Client: The target is a bacterial cupin: MRATKKSGTAAEEEWPDRLDALVAAPKHHRRLFENDRVRVLDTRIAPGDTVPVHTHRWPAVHQIVSWSDFVRRDAASRVTADTRGRPAPASLPAVMGGEPLPPHPLENVGAAGLHVISLEQKNPAGW

The starting minibinder is: NEEEDEEEAQEFLEEIFSLVISVLIEAQEGEDDEEDREEAIEEIKSRFDRAFKILMKKGGAKGVEVAYRLYELFEDVMEAFEKQNQ

The predicted pose of the binder on its target:
Amino acid sequence: MRATKKSGTAAEEEWPDRLDALVAAPKHHRRLFENDRVRVLDTRIAPGDTVPVHTHRWPAVHQIVSWSDFVRRDAASRVTADTRGRPAPASLPAVMGGEPLPPHPLENVGAAGLHVISLEQKNPAGW
Amino acid sequence: NEEEDEEEAQEFLEEIFSLVISVLIEAQEGEDDEEDREEAIEEIKSRFDRAFKILMKKGGAKGVEVAYRLYELFEDVMEAFEKQNQ
């Protein structure tokens, strides 16, 4: 069997498998489907809960089933996103795109559960 | 009005997303009837046609980008099923 590089080795070294959402944050992420091309995640974060540091290594389309404001930080605990200063989705469920996310914790700072279904693209065409 | 057209396209994308997820889950659980799957795939294609027409006419750049990514994901799903049938 011949070893071949797909998208480069730096991404895997920067974001180790132990930080994958299913491994690092299994309380909040459940696998609904997975093959070599796609993965479906069910993400649920209760009000006031914080997801431990994890990554999402693939781009995705997300369906927001239930919205709550959240704060995302980087590894140095600096705020990288705070939704309280932005409009919430106009209607639910809402569909939006998302890029891969480096290691981050995420805190549900709202009063509702945050519930997202994500369809992750493991092998995006020609980037 | 532009706002109504964007909401309509968004609704089609939401329905498409749900249908794609259902196809994947049913196939994984082994409850999948090939005829029902093909019918679902044809429905998905029809909904994409309508969503793209609305988005190309009055949609914003974000909506078009999401639609294209979801379409690529749908193609990946179809390819996976074709490989399993070989």

Consultant: Every structure and binding effect we discuss is computed, not measured.

Client: What does R69T/D76S do to the binder?

Consultant: Both sit on helix 3. R69 hydrogen-bonds to the target's backbone at A60 and G98 and pairs with its E99, while D76 pairs with target R37. The mutant ranks far lower, with no reliable placement. Losing both salt bridges and those backbone bonds probably unmoors the helix.

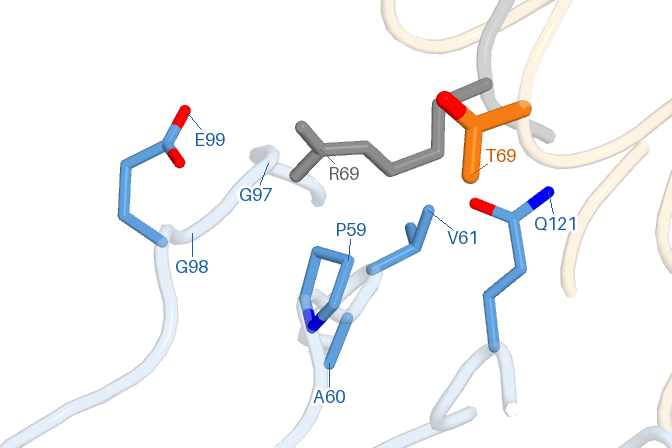
R69T near target A60, G98 and E99, with the old side chain gray, the new orange and the target blue. Throughout, dashed lines are the polar contacts of just the one model drawn; the discussion ignores those that don't recur across predictions.

Client: And F17V/D76S?

Consultant: F17, on helix 1, rests against target V61, Q63, I117 and L119; D76 again gives up target R37. Computed binding drops sharply, and no dependable pose emerges. Shrinking a hydrophobic anchor while removing a charge pair may be too much here.

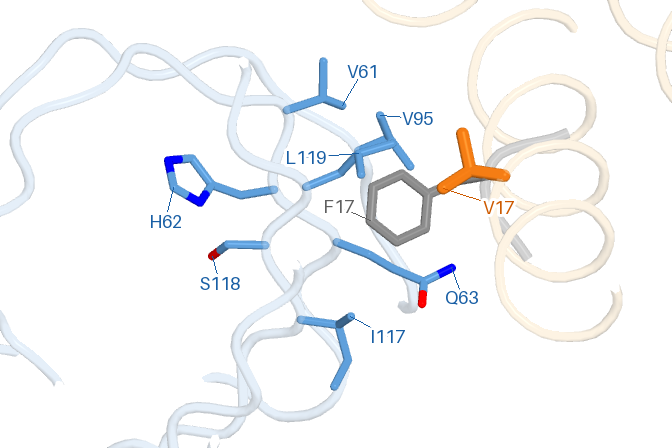
F17V overlaid on the earlier pose, near target V61, Q63 and L119.

Client: What about E14S/V66I/L73I?

Consultant: On the target, E14 touches P93 and V95, V66 meets M96, and L73 covers V61, L119 and Q121. This ranks higher and becomes the incumbent. S14 hydrogen-bonds to target Q63, I66 adds target V95, and I73 releases target V61. The added contacts may explain the gain, but no replacement is isolated.

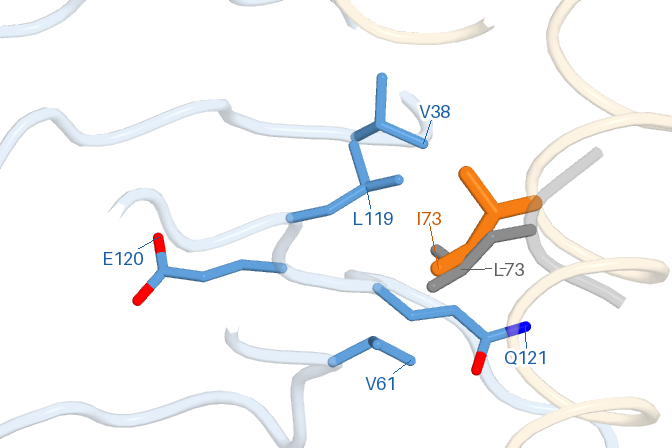
L73I beside target V61, L119 and Q121.

Client: How does E72D/A80V fare?

Consultant: On helix 3, E72 hydrogen-bonds to target Q121 and A80 grazes target N35. The ranking hardly moves, so the incumbent stays. The shorter D72 meets target W127 instead and V80 remains peripheral, suggesting that hydrogen bond is dispensable.

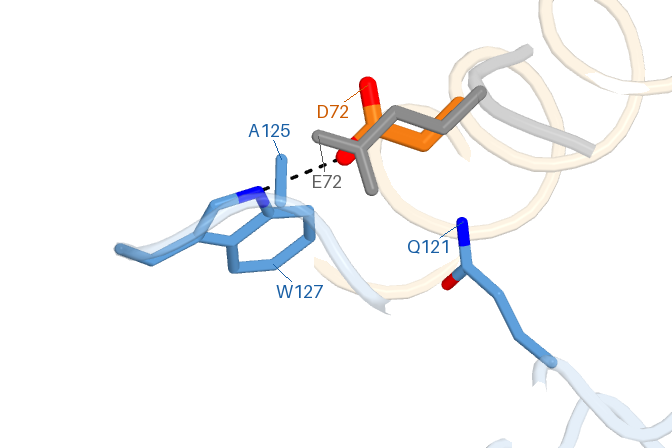
E72D near target Q121 and W127.

Client: And F17P/L24A/E72H?

Consultant: F17 spans the target's 61–63 and 117–119 strands, L24 touches its F33, and E72 bonds to its Q121. Predicted binding is much worse. The pose shifts: P17 keeps only target Q63 and L119, A24 still meets F33, and H72 skims the target's tail. Proline plausibly distorts helix 1, which also loses hydrogen bonds from Q10 and S14.

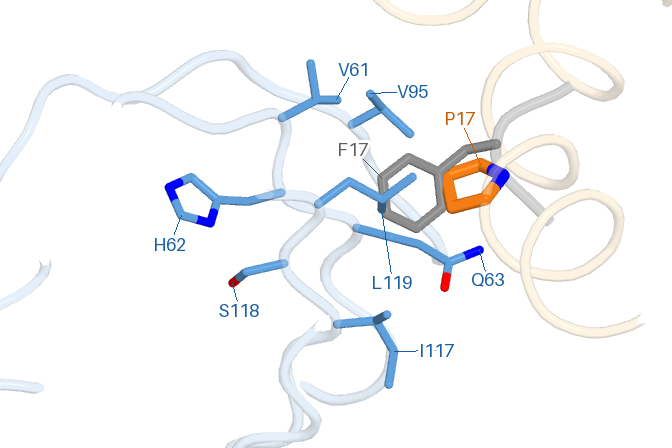
F17P among target V61, Q63, I117 and L119.

Client: What happens with L13F/I21R/L70Y?

Consultant: I21 lies against target V40, I117 and L119; L13 brushes target V95, and L70 target V61 and L119. The mutant ranks far lower and cannot be placed reliably. Charge on a hydrophobic patch, with two added rings, is a likely problem.

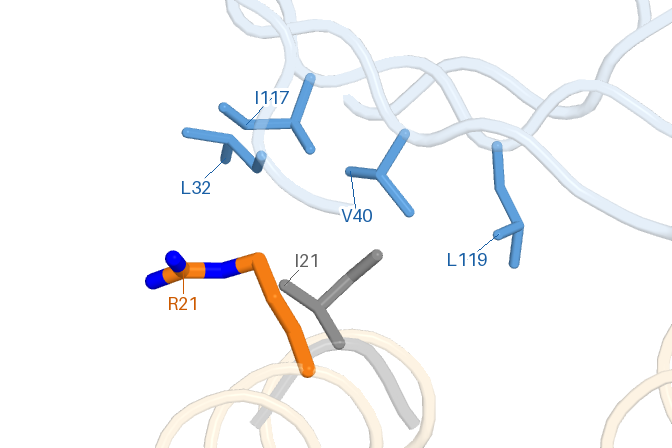
I21R overlaid on the earlier pose, near target V40, I117 and L119.

Client: And E65D/I73L?

Consultant: E65 has no lasting contact, while I73 touches target L119 and Q121. Computed binding is essentially unchanged. L73 regains target V61, so either isomer seems to fit, though the incumbent keeps isoleucine.

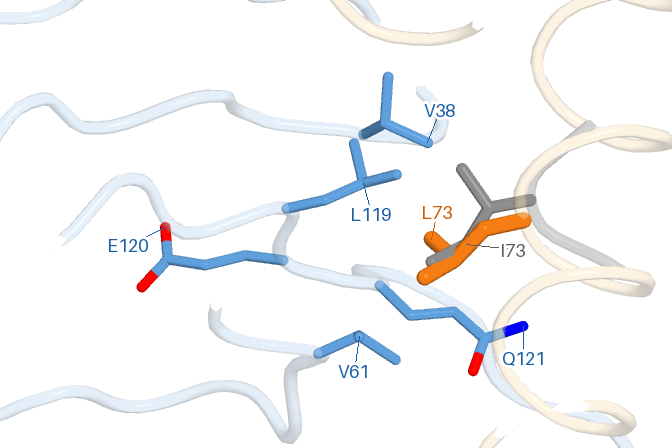
I73L beside target V61, L119 and Q121.

Client: What of I66V/D76E?

Consultant: I66 contacts target V95 and M96, and D76 pairs with target R37. This is expected neither to help nor hurt. V66 makes only light contact, while E76 preserves the salt bridge and reaches target V38. Either acid apparently serves.

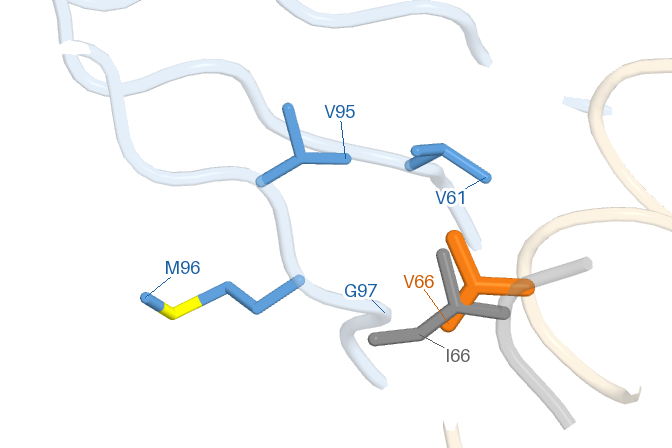
I66V near target V95 and M96.

Client: How about V20L/E65R/L70F?

Consultant: V20 grazes target L119, L70 grazes target V61 and L119, and E65 has no regular partner. It ranks level with the incumbent. Only F70 makes closer contact, perhaps offset by binder I66 leaving target V95 and R69 losing its bond to target A60.

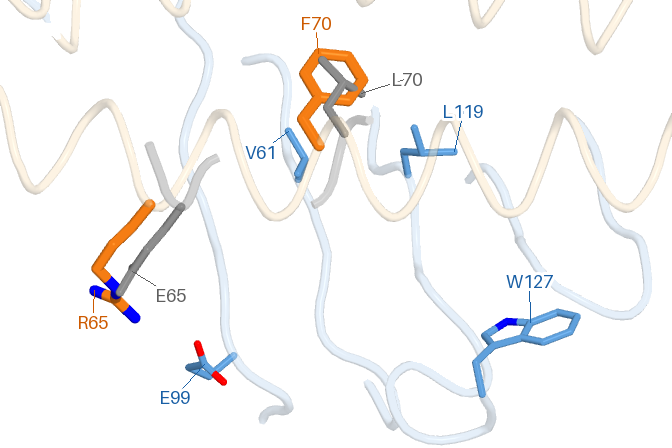
L70F/E65R with target V61, E99 and L119.

Client: And S18D/E65D/I66F?

Consultant: S18 hydrogen-bonds to target Q63, E65 is unengaged, and I66 rests on target V95 and M96. Computed binding goes down steeply. D18 keeps the bond and D65 stays free, but F66 merely brushes V95, and binder R69 loses its bond to target A60. The ring may fit poorly, or the charge at 18 may be unwelcome.

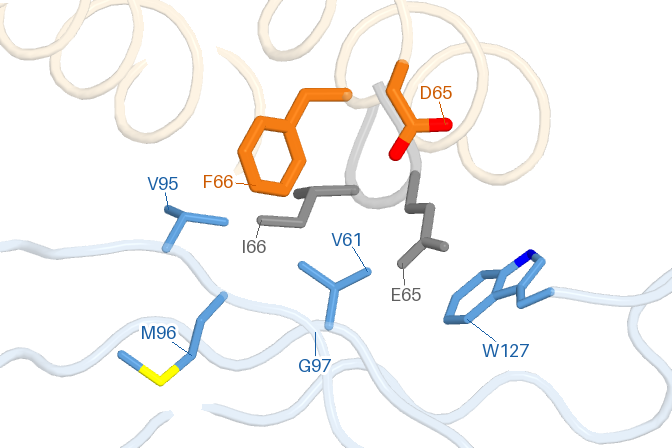
I66F/E65D near target V95, M96 and W127.

Client: What does F17Y/I21T/R69M do?

Consultant: F17 and I21 cover the target's hydrophobic strands, while R69 holds its A60, G98 and E99. The mutant is predicted to bind far worse. Y17 gains backbone hydrogen bonds, but T21 makes scant contact and M69 retains only target V61. The lost packing and polar anchoring probably outweigh the new bonds.

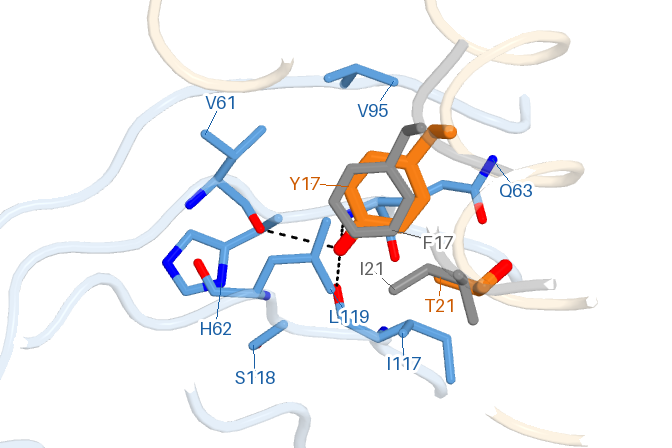
F17Y/I21T among target V61, I117 and L119.

Client: And V20I/L24I?

Consultant: On helix 1, V20 just reaches target L119 and L24 leans on target F33. This ranks higher and takes over as incumbent. I20 now sits firmly against L119, and I24 keeps F33. Binder S14 and S18 lose their bonds to target Q63, so hydrophobic fit seems to matter more.

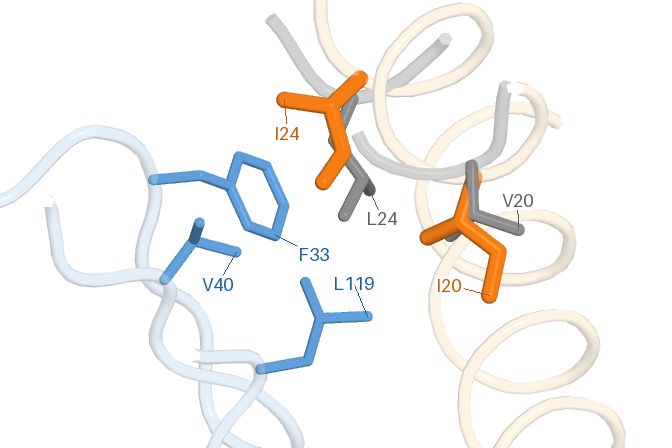
V20I/L24I beside target F33, V40 and L119.

Client: What about F17V/I21L?

Consultant: F17 now contacts target V61, H62, Q63, V95, I117 and L119; I21 skims target V40, I117 and L119. Predicted binding holds steady. V17 covers less, but L21 settles against target I117 and binder I24 gains target V40, which may compensate.

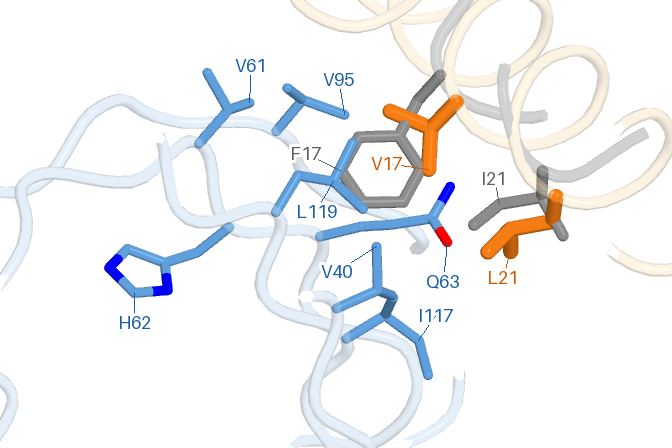
F17V/I21L near target V40, Q63, I117 and L119.

Client: And F17V/D76S on this incumbent?

Consultant: F17 has that same broad footprint, and D76 meets target R37 and V38. This time the ranking is about the same. V17 keeps target Q63 and L119, S76 hydrogen-bonds to target N35, and binder E79 pairs with R37. The replacements accumulated since the start apparently make this pair tolerable.

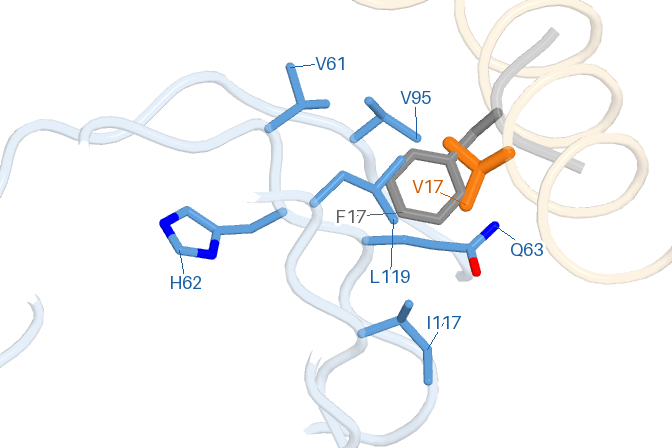
F17V among target V61, Q63 and L119.

Client: How does I21F/E72K/D76Q compare?

Consultant: I21 lightly touches the target's strands, E72 bonds to its Q121, and D76 pairs with its R37. It ranks far below the incumbent. F21 reaches target L32 and I117, K72 meets target W127, and Q76 hydrogen-bonds to R37 without a salt bridge. Losing both acids may be costly, though the ring could contribute.

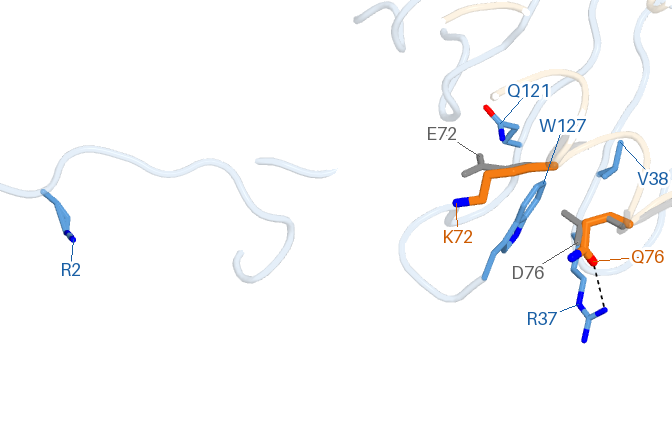
E72K/D76Q near target R37, Q121 and W127.

Client: And F17M/I73W?

Consultant: F17 covers the central strands; I73 touches target V38, L119 and Q121. The pair is expected to hurt badly. M17 loses target I117, while W73 adds target V40 and a backbone bond to target E120. Binder I20, R69 and L70 all lose packing, suggesting that tryptophan crowds its neighbors away.

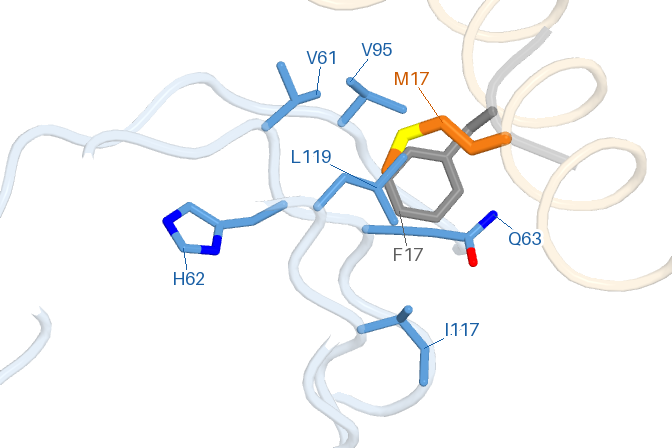
F17M beside target V61, I117 and L119.

Client: What about E7R/L13S/I20E?

Consultant: E7 has no stable contact, L13 touches target V95, and I20 target L119. Computed binding goes down. R7 stays free, and S13 and E20 keep the same partners, but polar groups probably suit those greasy side chains poorly.

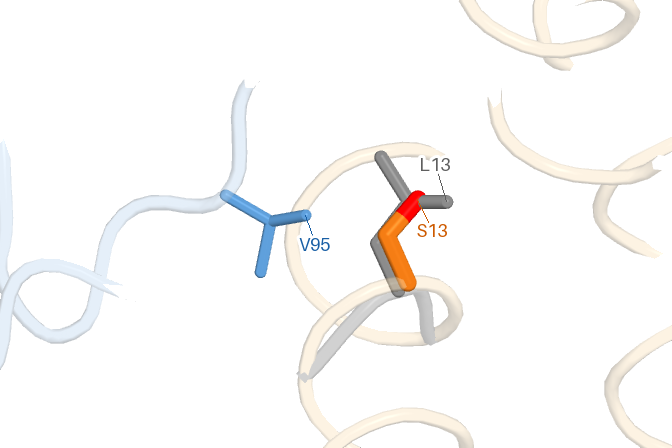
L13S next to target V95.

Client: And F17R/I66R?

Consultant: F17 occupies the patch around target V61 and L119, and I66 contacts target M96. This ranks much lower. The binder adopts another pose, with both arginines touching target W127, plausibly to avoid burying their charges.

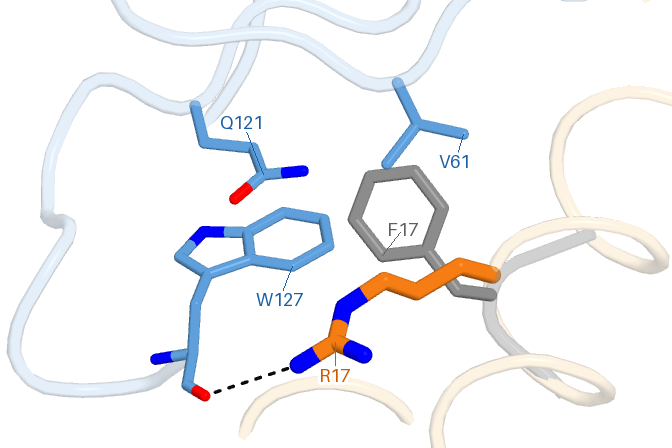
F17R near target V61, Q121 and W127, with the old binder overlaid on the new pose.

Client: Which design ranks highest overall?

Consultant: The one carrying E14S/V20I/L24I/V66I/L73I, predicted to bind better than the start: NEEEDEEEAQEFLSEIFSLIISVIIEAQEGEDDEEDREEAIEEIKSRFDRAFKILMKKGGAKGVEIAYRLYEIFEDVMEAFEKQNQ

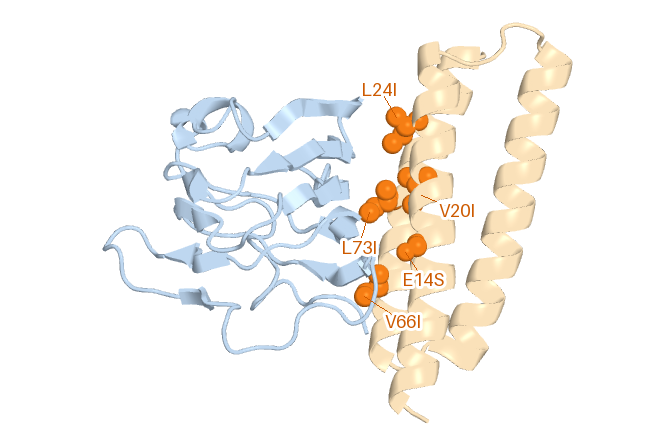
The final complex, with the target pale blue, the binder pale orange and changed side chains as orange spheres.

Client: What does this target want from a binder?

Consultant: The predictions favor hydrophobic cover over its strands: from helix 1, L13 on target V95, F17 across the center, I20 on target L119 and I24 on target F33; from helix 3, medium aliphatic side chains at 66, 70 and 73.

Around that, they favor polar anchors: binder Q10, Q28 and R69 bonding to the target's backbone, and an acid facing target R37. Small, neutral serine at binder position 14 accompanies a gain, though its own share is unknown.

They disfavor mutants that put charge at binder positions 17, 20, 21 or 66, proline at 17 or large rings at 66 or 73, or that remove R69. All these replacements come with others, so individual blame is an inference, and tolerance, as with valine at 17, appears to depend on the surrounding design.